Substitutions in an antibody Fv against maize nitrate reductase

The target was the FAD-binding FR-type domain of nitrate reductase [NADH] 1 from Zea mays: REKIHCRLVGKKELSRDVRLFRFSLPSPDQVLGLPIGKHIFVCASIEGKLCMRAYTPTSMVDEIGHFDLLVKVYFKNEHPKFPNGGLMTQYLDSLPVGSYIDVKGPLGHVEYT

The starting Fv, with each chain numbered sequentially, was: VH: QVQLVQSGAEVKKPGASVKVSCKAFGYTFTGYFIHWVRQAPGQGLEWVGWIFPYAGITNYAQKFQGRVTMTRDTSISTAYMELSRLRSDDTAVYYCARDNMRYIEQDDLVYWGQGTMVTVSS VL: DIQMTQSPSSVSASVGDRVTIACRASQSIGNYLNWYQQRPGKAPQLLIYAASNLQSGVPSRFSGSGSGTDFTLTINSLQPEDFATYYCQQYYNNRATFGGGTKLEIK

In silico complex, binder last:
């Protein structure tokens, strides 16, 4: 199972709580290679704990060198049953452009041209 | 190769609604924003709004809030703009245009539909 | 609500002339500005993106400059095909606003 390091190259605020993120793949010639209906895992250490969450990119197999994630941010104190909100989504929202994330495929495969 | 093909001209009475379609060809429909821009005869361009087809998220110009609805049907790669409670000053050519998404923050419009004339007259 | 003010509203010029068109935003928009050309009866065509970058296939006689609130489109050595209407468009706040347009007419 290979994880790849993807750089945040841009983000767009679509609404108060929805973001579109673009991450570059390690090589500009790579494609994500993700089958339709599958997901990737974003991995991060948040508050000293390893967190992993599934995301389905909005970008398709024909997009080269990058992938896009549409993310709804779950802020603190906006959801009575979840007072801390979504840790991963807040983490992603906090990343400055140029930061890296770690990504894994559904069974350890995120692949190549 | 990228092409946007719009529905034909419409003539409507004041108070009616119009729904214009924009069918996309040659690219992955859900991955790019579709903007709607109108132009009254002899006038400038006026942005109406955009839709992101993946999730159906929309953003409308303040002038059109409450009167415009943008939708899509991803199974046929088609975006729609519906404008209600029409009045004579809604007479315009309505264009759809695809956001280039060259960088995620850029909303430059390279690919345009041919335009749909909507005439509102009594 | 960001307003875009374009000037002049029209200009008459001859083939070979240099023409400058201005666009002013009601607030700072960084470099989040595009320029479009529209010929009569046609959809607009992108000329300049991000204030100063030439779209592929656009002749080098077109150039854009500016940032913040004040932007300029310059056309060096006008050609017959350049007689059209030109629009600026901001995209700073995920909403698009066009300027009122500048009609460039042959003298």
């Amino acid at each position: 199972r290979e994880k790849i390091h993807c750089r945040l190259v841009g983000k767009k605020e679509l609404s108060r709580d929805v973001r579109l993120f673009r991450f570059s793949l390690p090589s500009p010639d790579q494609v994500l290679g993700l089958p339709i209906g599958k997901h990737i895992f974003v991995c991060a250490s948040i508050e000293g704990k390893l967190c992993m969450r599934a995301y389905t990119p909005t970008s398709m197999v024909d997009e080269i060198g990058h992938f896009d994630l549409l993310v709804k941010v779950y802020f603190k104190n906006e959801h009575p049953k979840f007072p801390n909100g979504g840790l991963m989504t807040q983490y992603l929202d906090s990343l400055p452009v140029g930061s890296y994330i770690d990504v894994k495929g559904p069974l350890g495969h995120v692949e190549y041209t | 190769q990228v092409q946007l093909v719009q529905s034909g001209a419409e003539v409507k009475k004041p108070g009616a609604s119009v729904k214009v379609s924009c069918k996309a060809f040659g690219y992955t429909f859900t991955g790019y924003f579709i903007h709607w821009v109108r132009q009254a005869p002899g006038q400038g361009l006026e942005w109406v709004g955009w839709i992101f087809p993946y999730a159906g998220i929309t953003n409308y110009a303040q002038k059109f809030q409450g009167r415009v609805t943008m939708t899509r049907d991803t199974s046929i790669s088609t975006a729609y703009m519906e404008l209600s409670r029409l009045r004579s000053d809604d007479t315009a050519v309505y264009y759809c245009a695809r956001d280039n998404m060259r960088y995620i923050e850029q909303d430059d419009l390279v690919y345009w539909g041919q335009g749909t004339m909507v005439t509102v007259s009594s | 609500d960001i307003q875009m003010t374009q000037s002049p509203s029209s200009v008459s010029a001859s083939v070979g002339d240099r023409v400058t068109i201005a666009c002013r935003a009601s607030q700072s928009i960084g470099n989040y500005l595009n320029w479009y050309q529209q010929r009569p009866g046609k959809a607009p065509q992108l000329l300049i993106y991000a204030a100063s970058n030439l779209q592929s296939g656009v002749p080098s006689r077109f150039s854009g400059s500016g940032s913040g609130t004040d932007f300029t489109l310059t056309i060096n050595s006008l050609q017959p095909e350049d007689f059209a209407t030109y629009y600026c468009q901001q995209y700073y706040n995920n909403r698009a606003t066009f300027g009122g347009g500048t009609k460039l007419e042959i003298k």

All structures and binding effects described here were predicted by computation, and none was measured.

1. Heavy I104->N ranked far lower than the starting design, which served as the baseline. This CDR-H3 isoleucine had rested against target G10, K11, L20 and R22, and with asparagine the complex could not be modelled reliably. A small polar amide was probably a poor match for a strand surface formed by glycine, leucine and the carbon stems of basic side chains.

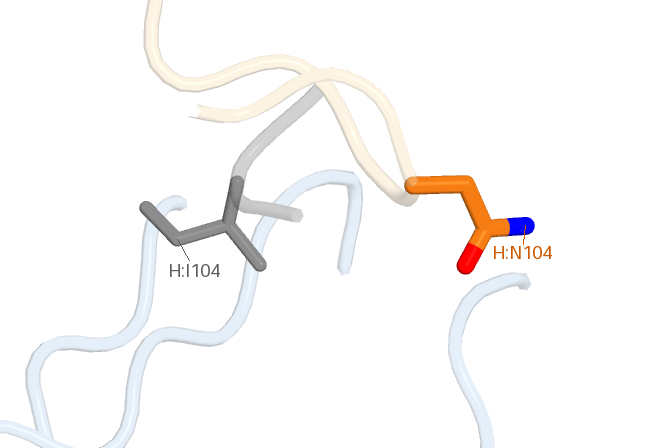
Heavy I104->N, with the old binder laid onto the new pose, the old side chain gray and the new one orange; target residues, blue in close-ups, are too distant to appear. In every panel, a dashed line is a polar contact in that particular model; the text follows the consensus of the predictions, so the two can differ.

2. Heavy W50->M/E105->N was predicted to be severely damaging. In the baseline, W50 in CDR-H2 covered target L14, while E105 in CDR-H3 lay against target G10 and hydrogen-bonded to the backbone of K11. Both replacements were smaller, but the variant had no dependable binding geometry, and the loss could not be assigned to either alone.

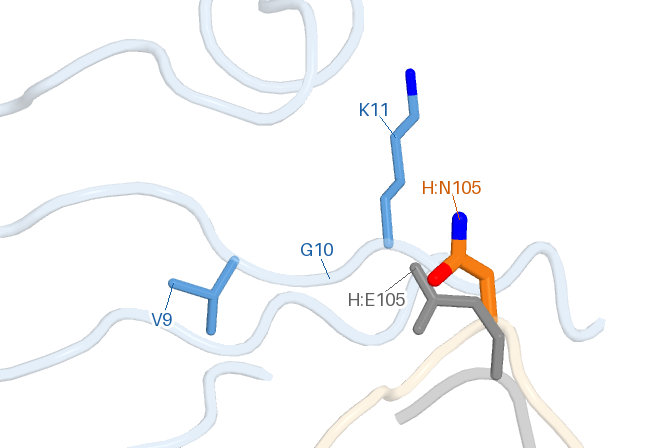
Heavy E105->N beside target V9, G10 and K11.

3. Heavy I104->E/D107->Y was strongly disfavored by the calculation. It put a charge where isoleucine had met target L20 and its neighbors, and removed the CDR-H3 aspartate that formed a salt bridge with target K12. The placement of the Fv became uncertain, so offering an acid to target K11 and R22 was not enough to sustain this combination.

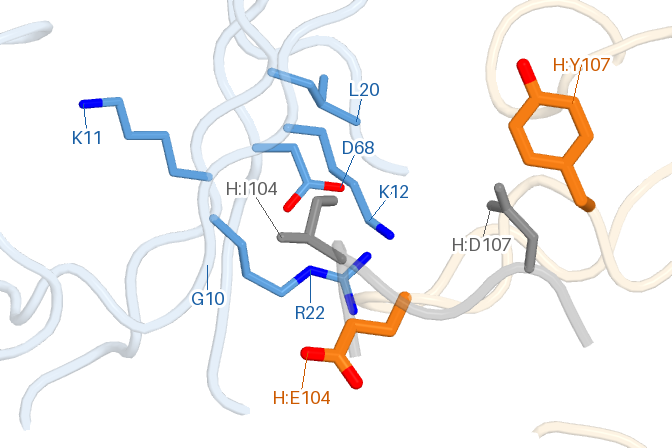
Heavy I104->E/D107->Y with target G10, K11, K12, L20, R22 and D68.

4. Heavy W50->T ranked lower. The broad indole ring had reached target L14, whereas threonine made no lasting contact. Heavy F33 also lost target L20, heavy I57 lost target L70, and light N94 no longer leaned on target K12. New hydrogen bonds to that lysine, from light Y91 and the heavy I104 backbone, did not compensate, suggesting that tryptophan helped hold a wider hydrophobic patch together.

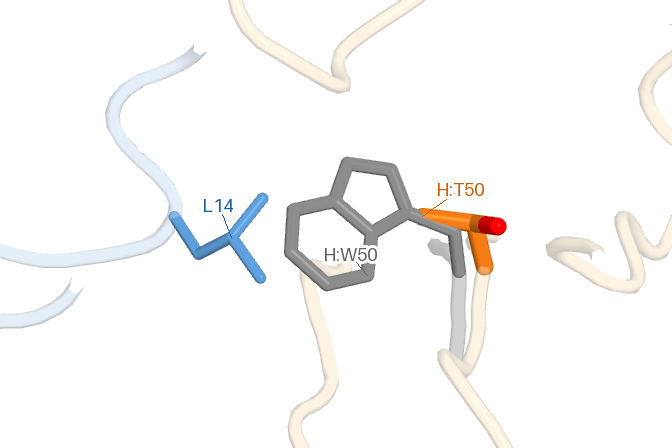
Heavy W50->T beside target L14.

5. With heavy Y54->S/I104->E, the modelled interface deteriorated sharply. Serine removed a CDR-H2 ring that had lain across target T58 and L70, and glutamate again replaced the isoleucine facing target G10, K11, L20 and R22. No trustworthy pose remained. Nonpolar surface had been taken from both loops at once, so their shares could not be separated.

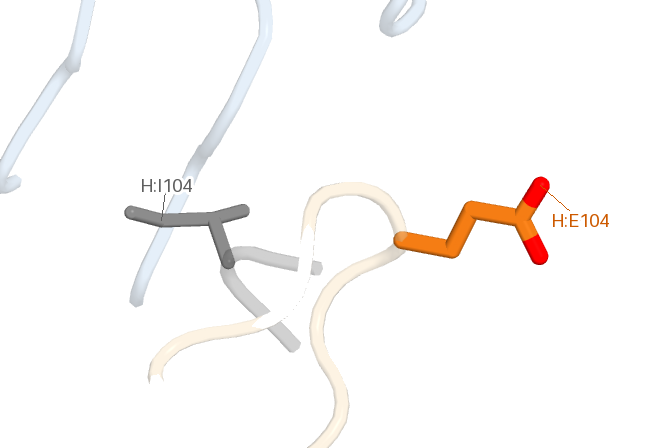
Heavy I104->E, with the old binder overlaid on the new pose and no target residue near enough to draw.

6. Light G30->S was predicted to be tolerated, without gain, and was not kept. Neither residue at this CDR-L1 position engaged the target steadily. Contacts shifted elsewhere, with heavy F52 taking over from heavy W50 against target L14, for example, but the changes appeared to balance.

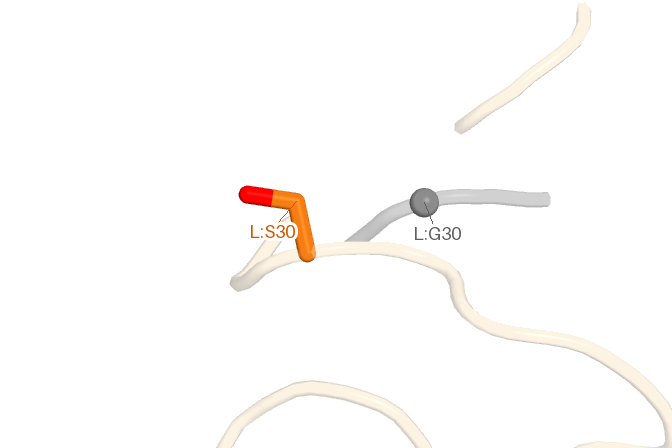
Light G30->S, with no target residue close enough to show.

7. Heavy D107->Y, now on its own, was computed to be highly unfavorable. The acid that had paired with target K12 was gone, and the Fv could no longer be placed with confidence. A bulky, rigid ring may have fitted poorly in this part of CDR-H3, so the result did not establish that the charge was needed.

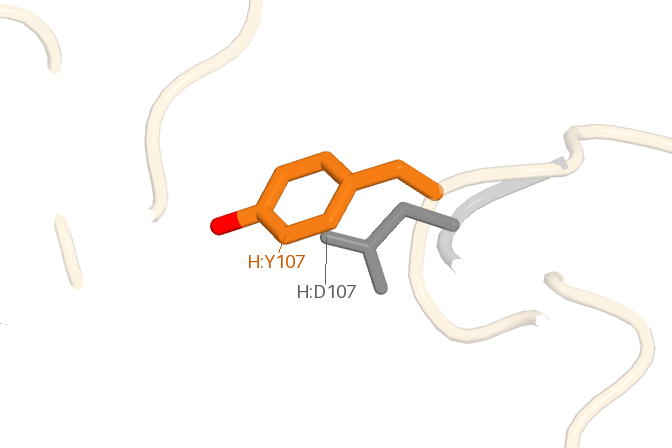
Heavy D107->Y, with the old binder superimposed on the new pose and no target residue in drawing range.

8. Heavy E105->Y ranked far lower. Glutamate had sat against target G10 and bonded to the backbone of K11, whereas the tyrosine variant gave no reliable complex. Such a close approach to the target's main chain plausibly suited a slender, flexible side chain better than an aromatic one.

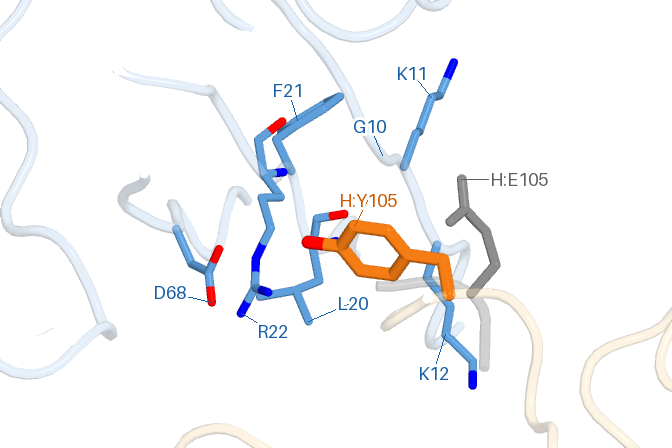
Heavy E105->Y with target G10, K11, K12, L20, F21, R22 and D68.

9. Heavy T28->I/F33->Y, both in CDR-H1, was predicted to be very damaging. Threonine had touched target M60 and hydrogen-bonded to D62, and phenylalanine had nestled among target K12, L14 and L20. Losing a hydroxyl at the former site or burying one at the latter could have been responsible, but the new pose was too uncertain to tell.

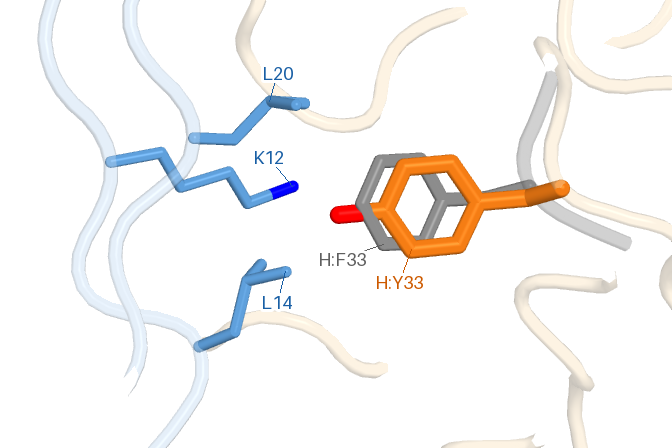
Heavy F33->Y with target K12, L14 and L20.

10. Heavy L109->F ranked higher and became the baseline. Neither leucine nor phenylalanine at this CDR-H3 position made a persistent contact with the target, so the contacts did not explain the gain. The larger ring may have supported the loop from within the Fv.

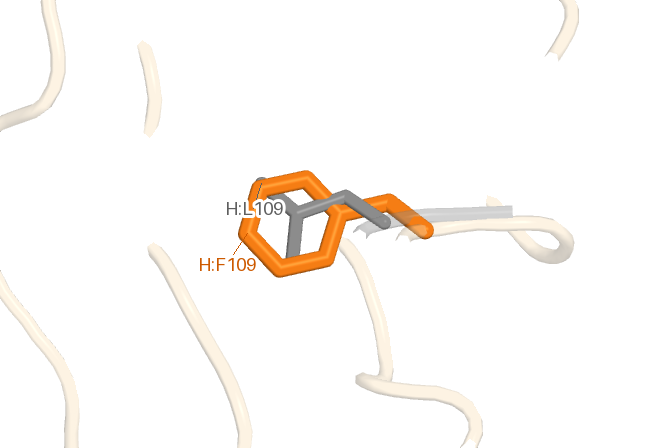
Heavy L109->F, with no target residue near enough to draw.

11. Heavy T28->N ranked about level with the new baseline and was set aside. Threonine had hydrogen-bonded to target D62 through both backbone and side chain. Asparagine instead bonded to the backbone of target T58 and lay against M60. This target loop seemed to offer a small polar residue alternative partners of similar value.

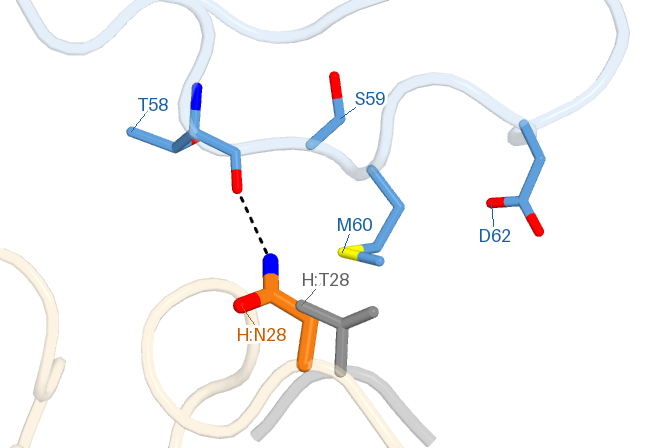
Heavy T28->N beside target T58, S59, M60 and D62.

12. The calculation heavily disfavored heavy R102->F/I104->W. The CDR-H3 arginine had only grazed target R22, while the isoleucine had fitted against target G10, K11, L20 and R22. With both made aromatic, no credible pose emerged. Tryptophan may have been too large for the site despite being hydrophobic, although the accompanying phenylalanine prevented a firm conclusion.

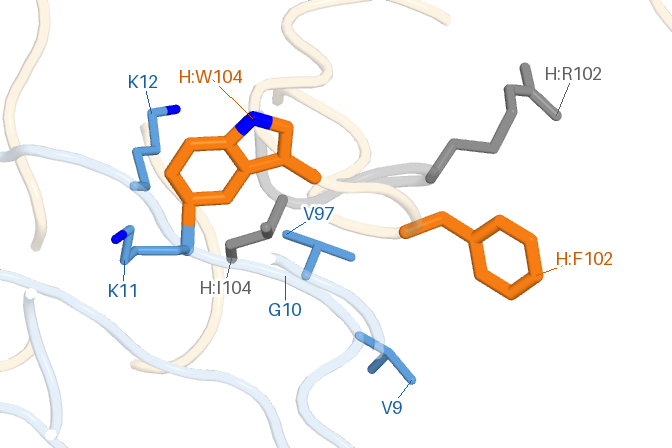
Heavy R102->F/I104->W, with the old binder laid onto the new pose, near target V9, G10, K11, K12 and V97.

13. Heavy F52->Y was computed to be neutral and was not carried forward. Either CDR-H2 ring covered target L20, T58 and L70, which suggested room for the added hydroxyl. Elsewhere, heavy T28 gained contact with target S59, while heavy Y32 lost its hydrogen bond to target E63 and heavy D107 its salt bridge to target K12.

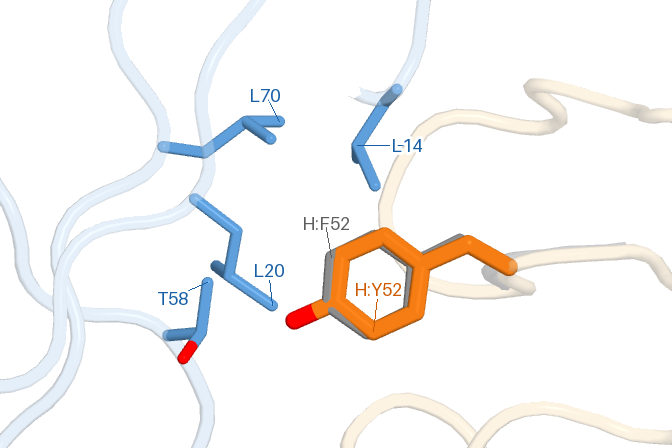
Heavy F52->Y among target L14, L20, T58 and L70.

14. Heavy D107->I was predicted to be advantageous and joined heavy L109->F in the baseline. The salt bridge to target K12 gave way to a glancing contact, and the heavy I104 backbone gained a hydrogen bond to that lysine. Heavy E105 and light N94 lost their bonds to the backbone of target K11 and E13, respectively. The charge pair was evidently dispensable, perhaps because water competes well for exposed charges and the loop could settle differently without aspartate.

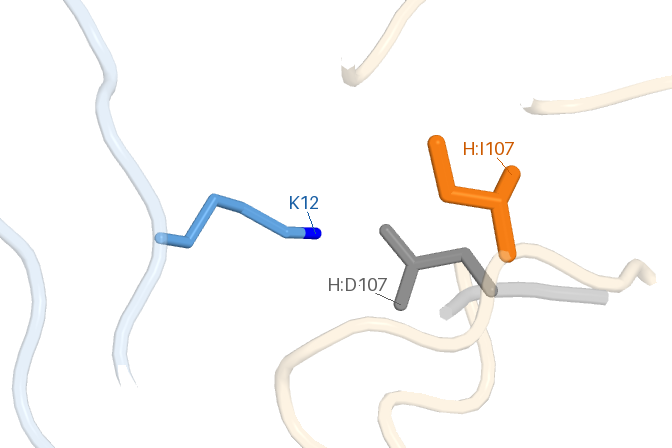
Heavy D107->I beside target K12.

15. With heavy Y103->R/light Y32->N, the modelled interface improved slightly, and both substitutions were kept. Heavy 103 in CDR-H3 only brushed target R22 before and after, and light 32 in CDR-L1 had no stable target partner. Heavy F52 gained contact with target L14 and light N94 recovered its bond to the target E13 backbone, while heavy T28 lost a bond to target D62. The benefit looked indirect and could not be credited to either substitution alone.

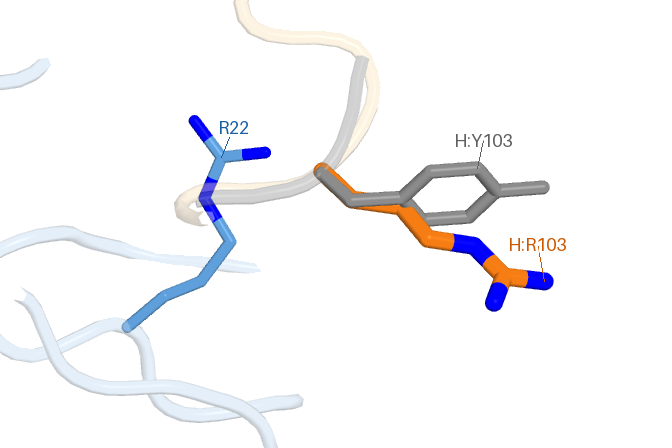
Heavy Y103->R beside target R22.

16. Heavy F52->Y, repeated on this baseline, left the ranking essentially unchanged and was not adopted. Tyrosine stayed against target L20 and L70 and hydrogen-bonded to T58, but gave up packing with L14 and T58. Heavy E105 regained its contacts with target G10 and K11, while heavy Y32 let go of target E63. The exchange appeared roughly even.

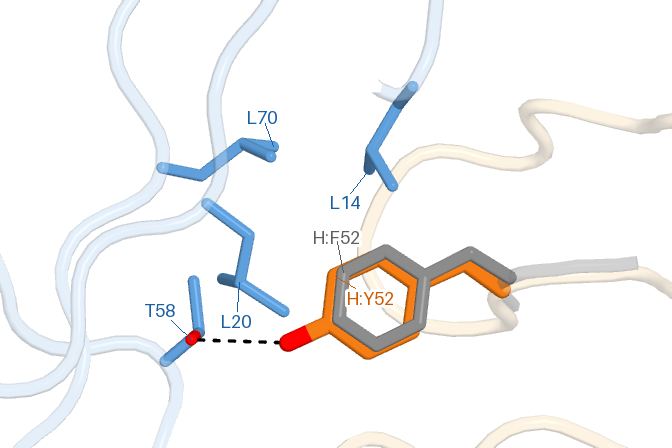
Heavy F52->Y with target L14, L20, T58 and L70.

17. Heavy Q106->Y was neither favored nor disfavored by the calculation, so glutamine stayed. It had made no consistent target contact from its place in CDR-H3, and tyrosine merely skimmed target K12. Heavy Y32 traded its bond to target E63 for contact with M60. The new ring probably buried too little surface to matter.

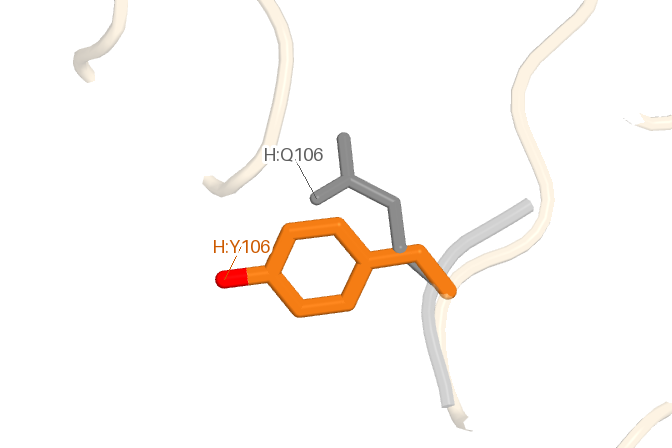
Heavy Q106->Y, with no target residue close enough to show.

18. Heavy I107->Q was predicted to be tolerated but no better, and the baseline stood. Glutamine, like isoleucine, scarcely reached target K12, and light N94 lost a hydrogen bond to that lysine. Since polar and nonpolar residues fared alike, hydrophobicity was unlikely to explain isoleucine's advantage over aspartate.

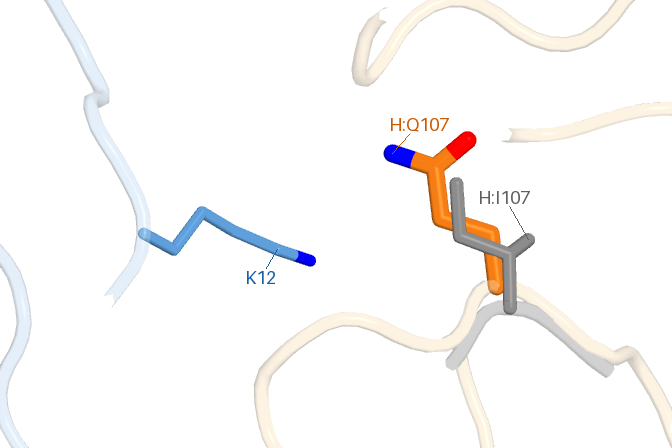
Heavy I107->Q beside target K12.

The best design overall carried heavy Y103->R/D107->I/L109->F and light Y32->N. It ranked far higher than the start, and its interface was predicted with confidence. Its sequence was: VH: QVQLVQSGAEVKKPGASVKVSCKAFGYTFTGYFIHWVRQAPGQGLEWVGWIFPYAGITNYAQKFQGRVTMTRDTSISTAYMELSRLRSDDTAVYYCARDNMRRIEQIDFVYWGQGTMVTVSS VL: DIQMTQSPSSVSASVGDRVTIACRASQSIGNNLNWYQQRPGKAPQLLIYAASNLQSGVPSRFSGSGSGTDFTLTINSLQPEDFATYYCQQYYNNRATFGGGTKLEIK

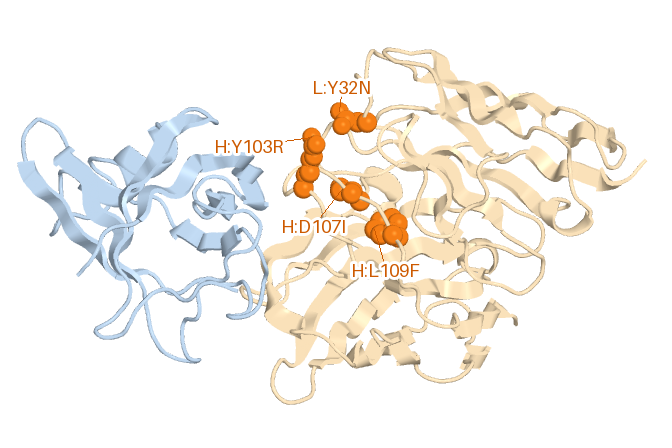
The whole final complex, with the target pale blue, the binder pale orange and side chains that differ from the start as orange spheres.

Against this target, the predictions favored a hydrophobic, largely aromatic cover over target L14, V18, L20, T58 and L70, supplied by heavy F33, W50, F52, Y54 and I57. Heavy 52 accepted phenylalanine or tyrosine, while heavy 50 did better with tryptophan than threonine. Beside this patch, they favored isoleucine at heavy 104, against target G10, K11, L20 and R22. Hydrogen bonds completed the modelled site, from the heavy M101 and I104 backbones to target R22 and K12 respectively, from heavy Y32 to target E63, and from light N94 to target K12 and E13.

Around that core, the predictions favored an uncharged, nonaromatic residue at heavy 107 and phenylalanine at heavy 109, and accepted threonine or asparagine at heavy 28. They argued against tyrosine at heavy 105 or 107, against shrinking heavy W50, and against replacing heavy I104, since every variant lacking that isoleucine ranked far lower, although only asparagine was tested there alone.